# Mutating a nanobody against a bacterial extradiol dioxygenase domain protein

The target was a bacterial extradiol ring-cleavage dioxygenase class III enzyme subunit B domain-containing protein.

Target sequence: MDNILITAIYPHPPIIIPEVGKSETGKVEQTIVNLQNLSKKIVGTNPETVVIVTPHSYFNPHFFNAYIDKNLVGSFANFGAPTAVINFENDVEFVETLDMQSKEFFKGLNKIPPETSLDHGSAVPLYYLDKAGYKGKIVVINYSAFTPEEHAYFGQIIRRTAHTLNRKIAFIASADLSHKLTPTAPGGYDFEAHFFDEIVANNISKGDYAGIMDIHHELREKAGECGFNSIMVAIGVVDKKPLHNEVLSYEAPFGVGYLVATL

Starting nanobody, numbered sequentially along the chain: QVQLVESGGGLVQPGGRLRLSCAASGFKGIIFTMQWYRQSPGTERELVAAIHLGSGYGDYGDSVKGRFTISRDNAKTTVYLEMNSLKPEDTATYYCSATQVGTRYWGRGTQVTVSS

Here is the predicted structure of the unmutated complex.
Amino acid sequence: MDNILITAIYPHPPIIIPEVGKSETGKVEQTIVNLQNLSKKIVGTNPETVVIVTPHSYFNPHFFNAYIDKNLVGSFANFGAPTAVINFENDVEFVETLDMQSKEFFKGLNKIPPETSLDHGSAVPLYYLDKAGYKGKIVVINYSAFTPEEHAYFGQIIRRTAHTLNRKIAFIASADLSHKLTPTAPGGYDFEAHFFDEIVANNISKGDYAGIMDIHHELREKAGECGFNSIMVAIGVVDKKPLHNEVLSYEAPFGVGYLVATL
Amino acid sequence: QVQLVESGGGLVQPGGRLRLSCAASGFKGIIFTMQWYRQSPGTERELVAAIHLGSGYGDYGDSVKGRFTISRDNAKTTVYLEMNSLKPEDTATYYCSATQVGTRYWGRGTQVTVSS
């Protein structure tokens, strides 16, 4: 029996939180609808733990970084929505087992300092899980500066940890794609940046995960993306097997690519 | 079946305007970019305009910049080319194109003739 119930890609712009984006949410309607539906689908599989890999928390280039507190708390106060709060129990046993199984190759996990709030990269997916009624535990990990192949290998270790604990999990790669799709985008404009998003989405659709892993570093730089390493971990979590691959939506109204997909 | 269907071509006087439409259907997966090309007899196809469907951002060939505007209606998977201040040099068959990784698809074309 496979312990990995669903593996998904979630974009994480704070603007897709209704309390944050308000009238601007109309520009990302497909993203919001698909995240609502996918979050309900995830909750419906009854996971004991949701594991999230994020780019925007505590970063150490030599380690994957994990939250260690018993309860993980975040809010959107920094985005003007202080009443949008999330609070979930950490699956400490999962974190400890993952740390142990990571020691040989990755020298274990780095511990994010106690009482560190959840970053927006994890808080946006968790907002949608909370609204869908998720009551289980979470694990939140920041990716690192390892190679694409090493990120995928870490995903395989996450898969093994779930199996060792007989823990039913869902996995979320928190990932925005290109940040350079228009002149007003946060990273400015690069006329080639759209190729990164296209290669990712099309190769998910056709089940060619090697084609995603082989994206040249220069194209990643032109795209100014944040989500590639999260997606590499997700590919590892599904053992590089495209059994449930589907692209649900893609929007980029603010010059940043927002992909909702499963692997 | 994948289809790109152009419409809106015709005969117009110099200085006139036309609006071309291209409706896309039958594609599996997301179309990220669409383009308009044009071709006069004895020449190679020339890129006129391109649009990123996810963002709505358009880019243009130098000969049409400021006169032509590319736009989209994602609800219908349709792109438009608004052509203003038309010149005899704009006379060509206009082709809609869509690109997915490794493959370019073409419409059948629509004729635009600018003549007094």
């Amino acid at each position: 029996m496979d312990n990995i119930l669903i593996t998904a890609i979630y974009p994480h712009p704070p603007i897709i939180i209704p309390e944050v984006g308000k009238s601007e949410t109309g520009k990302v309607e497909q993203t919001i609808v698909n995240l609502q539906n996918l979050s309900k689908k995830i909750v419906g599989t009854n996971p004991e733990t949701v594991v999230i890999v994020t780019p925007h928390s505590y970063f150490n280039p030599h380690f994957f970084n994990a939250y260690i507190d018993k309860n993980l708390v975040g809010s959107f106060a920094n985005f003007g929505a202080p009443t949008a709060v999330i609070n979930f129990e950490n699956d400490v046993e999962f974190v400890e087992t993952l740390d142990m199984q990571s020691k040989e190759f990755f020298k274990g996990l780095n511990k994010i300092p106690p009482e560190t709030s959840l970053d927006h990269g994890s808080a946006v997916p968790l907002y949608y899980l909370d609204k869908a009624g998720y009551k289980g535990k979470i694990v939140v990990i920041n990716y690192s500066a390892f190679t694409p192949e090493e990120h995928a290998y870490f995903g395989q270790i996450i898969r093994r940890t779930a199996h060792t604990l007989n823990r039913k999990i869902a996995f979320i790669a928190s990932a925005d794609l290109s940040h350079k799709l228009t002149p007003t985008a946060p990273g400015g404009y690069d006329f080639e940046a759209h190729f990164f998003d296209e290669i990712v989405a099309n190769n998910i659709s056709k089940g060619d995960y090697a084609g995603i892993m082989d994206i040249h570093h220069e194209l990643r730089e032109k795209a100014g993306e944040c989500g590639f390493n999260s997606i590499m971990v997700a590919i590892g979590v599904v053992d590089k097997k495209p059994l449930h691959n589907e692209v649900l939506s893609y929007e980029a109204p603010f010059g940043v690519g927002y992909l909702v997909a499963t692997l | 079946q994948v289809q790109l269907v152009e419409s809106g071509g015709g005969l117009v006087q110099p200085g006139g305007r036309l609006r071309l439409s291209c409706a896309a259907s039958g594609f599996k997966g997301i179309i990220f970019t669409m383009q308009w090309y044009r071709q006069s007899p004895g020449t190679e196809r020339e890129l006129v305009a391109a649009i990123h469907l996810g963002s709505g951002y358009g880019d243009y060939g130098d000969s049409v910049k400021g006169r032509f505007t590319i736009s989209r209606d994602n609800a219908k998977t349709t792109v438009y080319l608004e052509m203003n201040s038309l010149k005899p040099e704009d006379t060509a068959t206009y082709y809609c194109s869509a690109t997915q990784v490794g493959t370019r698809y073409w419409g059948r074309g629509t004729q635009v003739t600018v003549s007094s």

Every structure and binding outcome described here was predicted by computation, and none was measured.

## CDR2 and the target's loops

H52N, in the nanobody's CDR2, was expected to reduce affinity sharply. H52 had rested against target residues L181, H194 and Y250, bridging a loop, a helix and a strand. The mutant could not be placed reliably on the target, suggesting that the small amide was a poor substitute for the ring. The starting design remained the parent sequence.

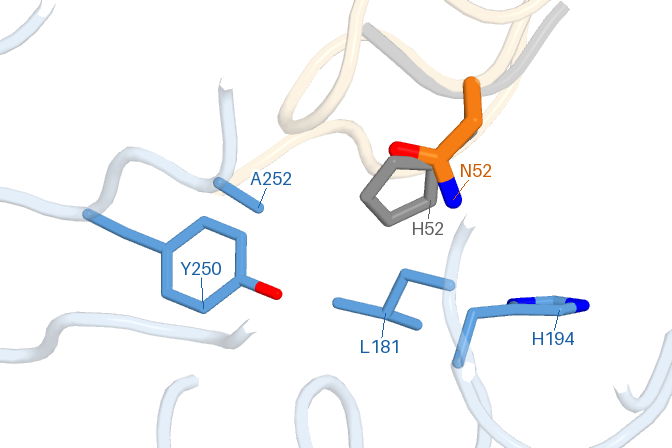
H52N beside target L181, H194, Y250 and A252, with the old side chain gray, the new one orange and target residues blue. Throughout, dashed lines are the polar contacts of just the one model drawn; a bond that most other predictions lack is treated as absent in the text.

With Y57V, computed binding also went down steeply. This CDR2 tyrosine had lain against the target loop residues T182, P183 and Y189, whereas the mutant had no dependable binding mode. A short, branched valine probably could not cover the same surface.

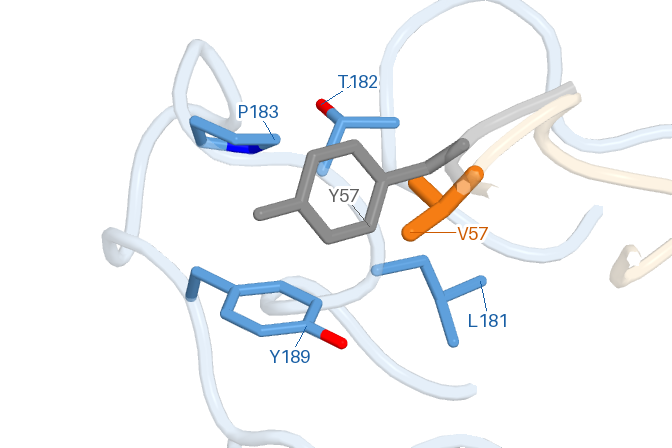
Y57V with target L181, T182, P183 and Y189.

The double mutant T33D/S55A was expected to reduce affinity. In CDR1, T33 had packed against target H194; aspartate formed a hydrogen bond there but brought its negative charge near target E198. In CDR2, A55 touched target A252 as serine had, while nanobody V101 lost its packing on target N202. Charge repulsion was a plausible cause, although neither mutation was tested alone.

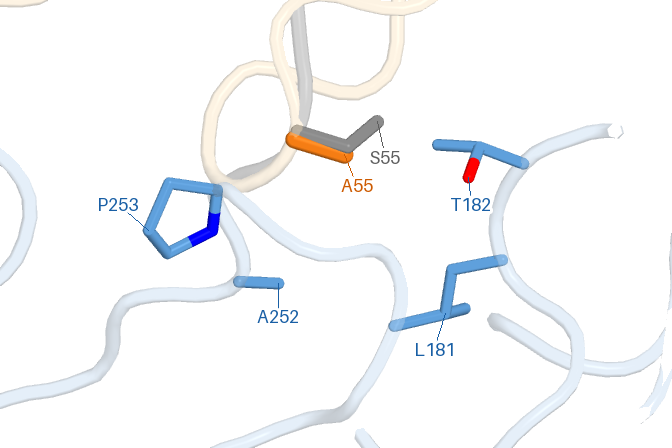
S55A with target L181, T182, A252 and P253.

## CDR1 and CDR3 along the helical surface

Computed binding went up with G29W/I30M, both in CDR1. G29 had made no lasting contact, but tryptophan reached the target's helical residues S205 and K206. I30 had packed against target V247 and Y250; methionine kept Y250, gave up V247 and formed a hydrogen bond through its backbone to target N202. The broad indole surface, the new bond or both may have helped. This mutant became the parent sequence.

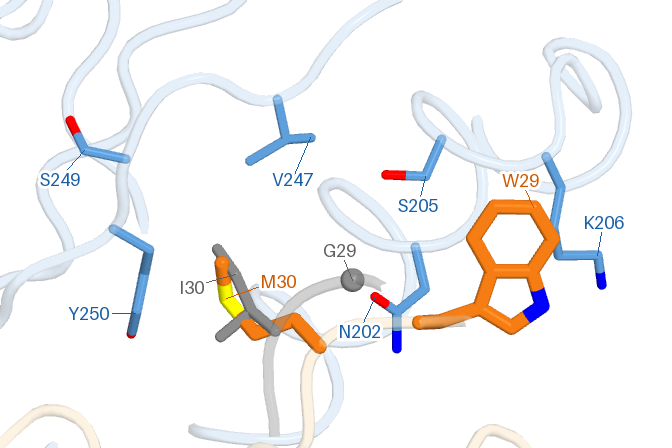
G29W/I30M with target N202, S205, K206, V247 and Y250.

In CDR3, T99D/V101R was expected to reduce affinity. T99 had only grazed target E198, and aspartate found no stable partner. Arginine kept valine's contact with target N202 and extended to K206. Meanwhile, CDR1 lost the packing of W29 on target K206, the M30 backbone bond to target N202 and the contact of F32 with target D197. Arginine may have displaced the tryptophan, or the added charges may have been poorly suited to their surroundings.

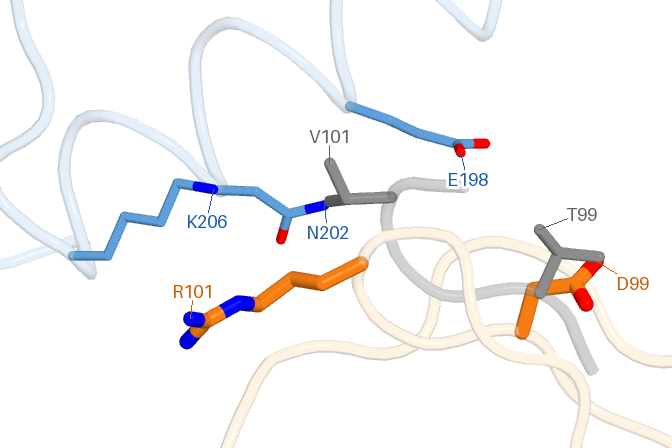
T99D/V101R with target E198, N202 and K206.

F32E/S55W sent computed binding far down. In the parent sequence, F32 of CDR1 sat among target D197, E198, A201 and Y250, and S55 touched target A252. No trustworthy complex emerged for the mutant. Glutamate would face repulsion from the acidic neighbors, and tryptophan might crowd the serine's site, but their effects could not be separated.

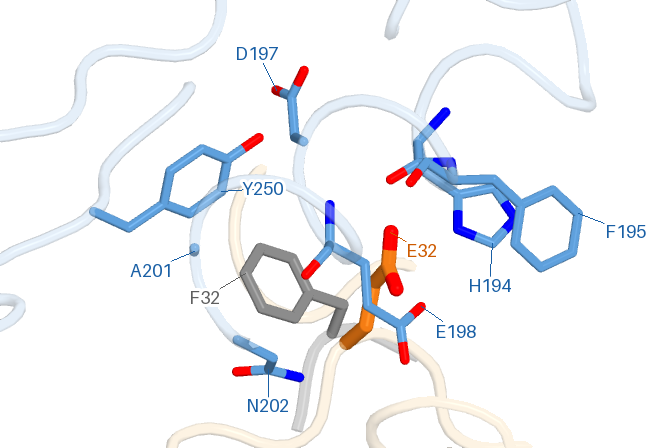
F32E, with the mutant overlaid on the parent's pose, among target H194, D197, E198, A201 and Y250.

F32L alone was expected to reduce affinity. Leucine kept the contacts with target D197, E198 and Y250 but did not reach A201. Nanobody T33 gained a hydrogen bond to target E198, while M30 lost its bond to target N202 and H52 lost its packing on target H194. Hydrophobicity alone seemed insufficient at position 32, where the larger, flat ring probably filled the space better.

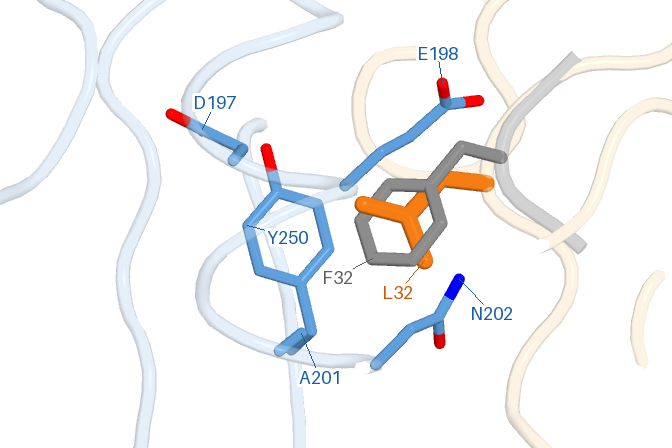
F32L with target D197, E198, A201, N202 and Y250.

## Around the target's Y189 and Y250

Computed binding stayed about level with Y57H/V101Q, and the parent sequence was retained. Histidine preserved the packing on target P183 and Y189 but not T182, and glutamine touched target N202 as valine had. Nanobody D59 gained a hydrogen bond to target Y189, whereas the M30 bond to target N202 and the F32 contact with target D197 disappeared. Another aromatic ring appeared acceptable at position 57, though opposing effects of the mutations could have canceled.

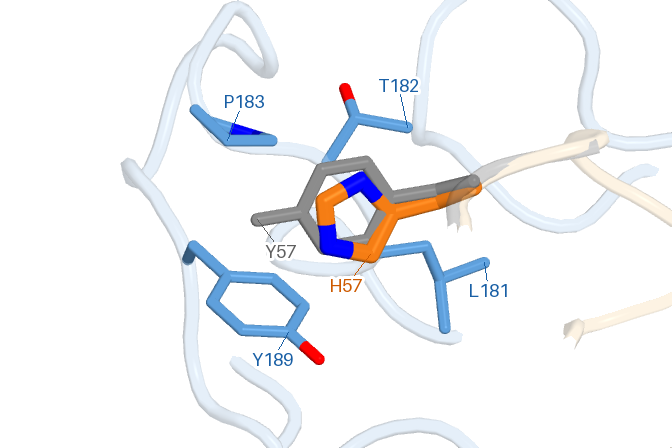
Y57H with target L181, T182, P183 and Y189.

H52N, now made in the parent sequence carrying G29W/I30M, was again expected to reduce affinity. This time the modelled complex offered an explanation. Where histidine had packed against target L181, H194 and Y250, asparagine merely brushed L181 and H194. The ring's size and shape therefore seemed to matter in both backgrounds.

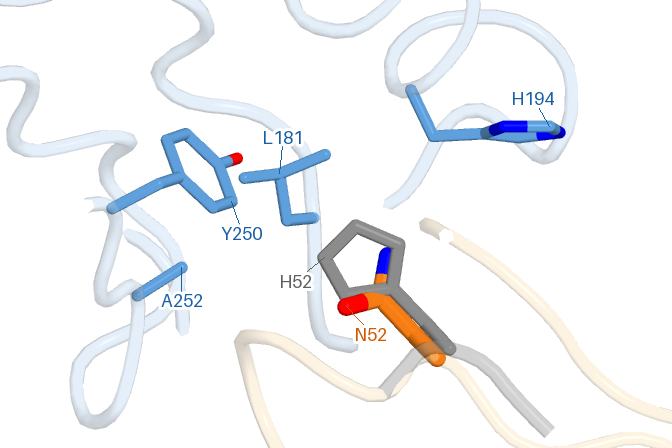
H52N with target L181, H194, Y250 and A252.

With G54P in CDR2, computed binding went down. Glycine had formed a main-chain hydrogen bond with the backbone of target A252. Proline instead leaned on target Y250, and nanobody H52 lost its own contact with that tyrosine. Proline has no amide hydrogen and restricts the backbone, so it may have forced an unfavorable shape on the loop.

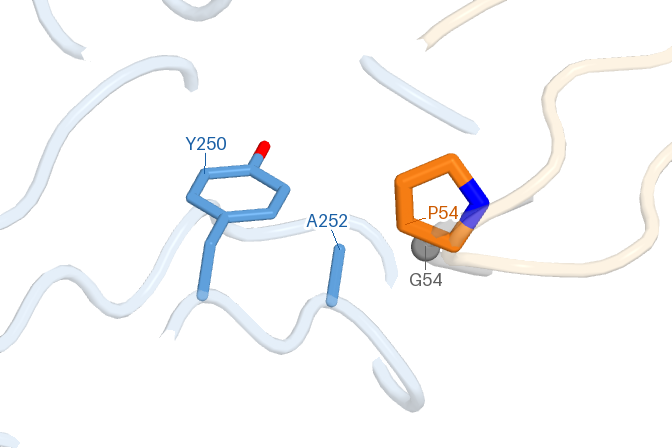
G54P with target Y250 and A252.

Reduced affinity was also expected for F32M/T99N. Like leucine, methionine at position 32 contacted target D197, E198 and Y250 but missed A201. Asparagine at 99 skimmed target F195 and E198, adding little to threonine's faint contact with E198. The resemblance to F32L pointed toward the missing ring, although the CDR3 mutation could have contributed.

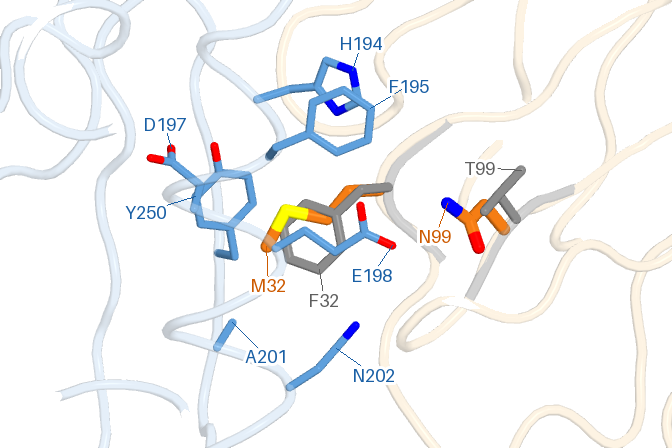
F32M/T99N with target F195, D197, E198, A201 and Y250.

D59E/T99I left computed binding essentially unchanged and was not kept. In CDR2, D59 had scarcely reached target Y189, while the longer glutamate both packed against it and formed a hydrogen bond. Isoleucine at 99 lost threonine's light touch on target E198. The M30 bond to target N202 and the F32 contact with target D197 were also lost, perhaps offsetting the local gain.

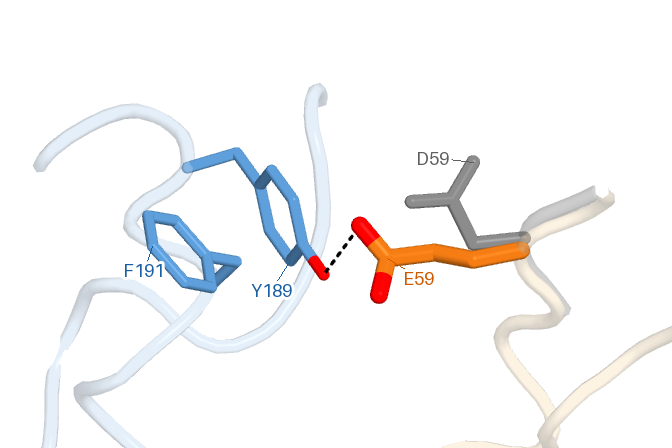
D59E with target Y189 and F191.

M30L/D59H was likewise expected to leave affinity much as it was. Leucine retained the backbone hydrogen bond to target N202 but lacked methionine's packing on target Y250. Histidine, like aspartate, made only marginal contact with target Y189. A backbone bond can survive a side-chain swap, which may explain the tolerance at position 30. The parent sequence stayed the same.

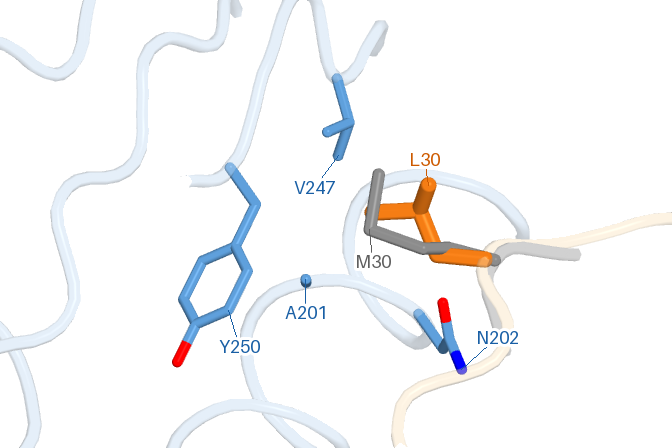
M30L with target A201, N202, V247 and Y250.

Computed binding went down with Y57K. Lysine kept tyrosine's contacts with target P183 and Y189 but lost T182. Nanobody M30 gained packing on target V247 and lost its bond to target N202, and F32 parted from target D197. The histidine-containing mutant had tolerated the same losses, so these alone did not explain the result. A flexible, charged chain may suit the target's proline and tyrosine less well than a ring does.

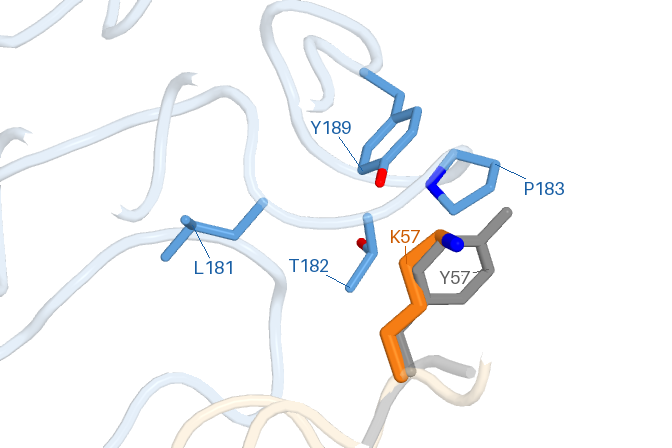
Y57K with target L181, T182, P183 and Y189.

T33V/S55T made no clear difference to computed binding and was set aside. Valine packed against target H194 as threonine had. At position 55, threonine added target L181 and T182 to serine's contact with A252. Nanobody D59 gained packing and a hydrogen bond with target Y189, but G54 lost its backbone bond to target A252. Broader contact thus did not guarantee higher predicted affinity.

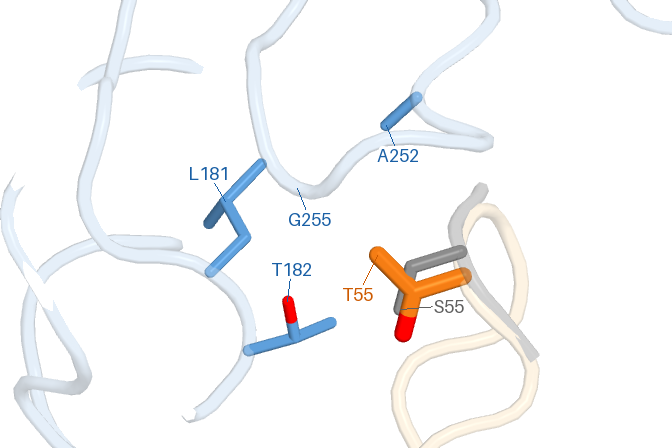
S55T with target L181, T182, A252 and G255.

## The helical surface and the adjoining strand

V101L, in CDR3, was expected to enhance affinity. In the parent sequence, valine packed against target N202. Leucine kept that contact and added a backbone hydrogen bond to target E198, a bond valine had also made in the starting design. Leucine branches farther from the main chain, which may have let the backbone settle more favorably against the helix. V101L joined G29W/I30M in the parent sequence.

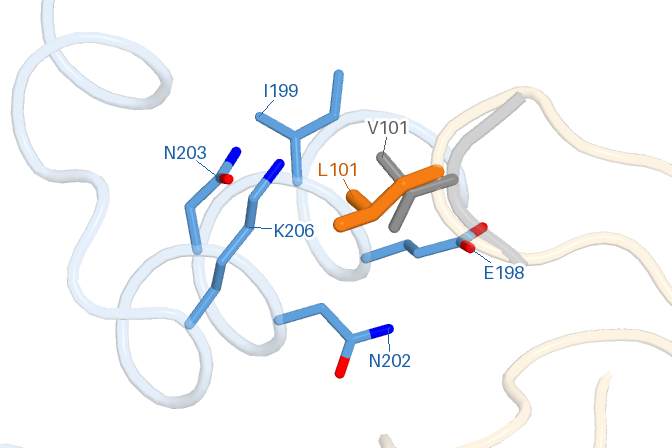
V101L with target E198, I199, N202, N203 and K206.

With T33V/G54A, computed binding went up. Valine preserved threonine's packing on target H194, while alanine exchanged glycine's backbone bond with target A252 for packing on target Y250. Contacts shifted across CDR2: A50 met target F191, S55 left target A252, and H52 traded target L181 and Y250 for packing and a hydrogen bond with target Y189.

The gain may have come from this rearrangement, though neither mutation was isolated. The bond to target A252 was evidently dispensable here, so its loss alone was unlikely to explain the G54P result. Both mutations were carried forward.

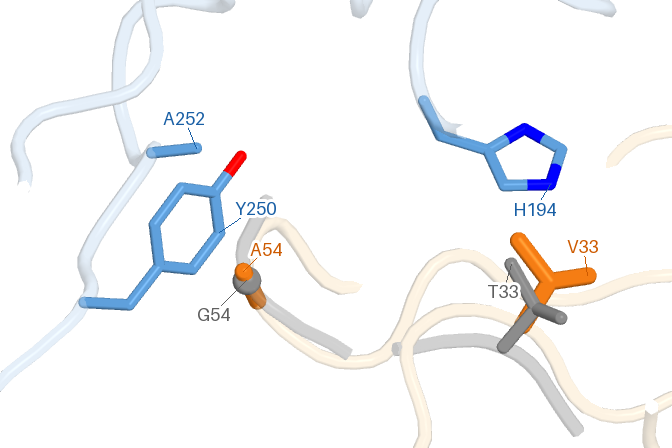
T33V/G54A with target H194, Y250 and A252.

## The whole interface

The best design overall carried G29W/I30M/T33V/G54A/V101L. Its computed binding was far above that of the starting nanobody, and its interface was predicted with confidence.

Final sequence: QVQLVESGGGLVQPGGRLRLSCAASGFKWMIFVMQWYRQSPGTERELVAAIHLASGYGDYGDSVKGRFTISRDNAKTTVYLEMNSLKPEDTATYYCSATQLGTRYWGRGTQVTVSS

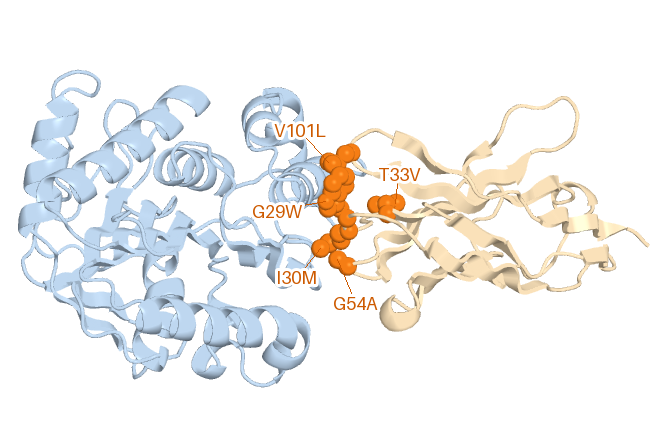
The final complex, with the target pale blue, the nanobody pale orange and the side chains that differ from the start shown as orange spheres.

The predictions favored a binder anchored by aromatic rings: F32 between the target's helix and Y250, H52 against target H194 and Y189, and Y57 on target P183 and Y189. Histidine appeared tolerable at position 57. Along the helical surface, they favored the W29/M30 pair, with the indole on target N202, S205 and K206, and leucine at 101. Binder positions 30 and 101 combined hydrophobic side chains with backbone hydrogen bonds to target N202 and E198, respectively. The small nonpolar pair V33/A54 suited target H194 and Y250. Binder D59 ended up hydrogen-bonded to target Y189, but no mutant involving binder position 55, 59 or 99 raised computed binding.

The predictions argued against removing the ring at binder position 32, 52 or 57, and against proline at 54. With less certainty, because the evidence came from double mutants, they also disfavored arginine at 101 and acidic side chains at 32, 33 or 99, near the target's acidic D197 and E198.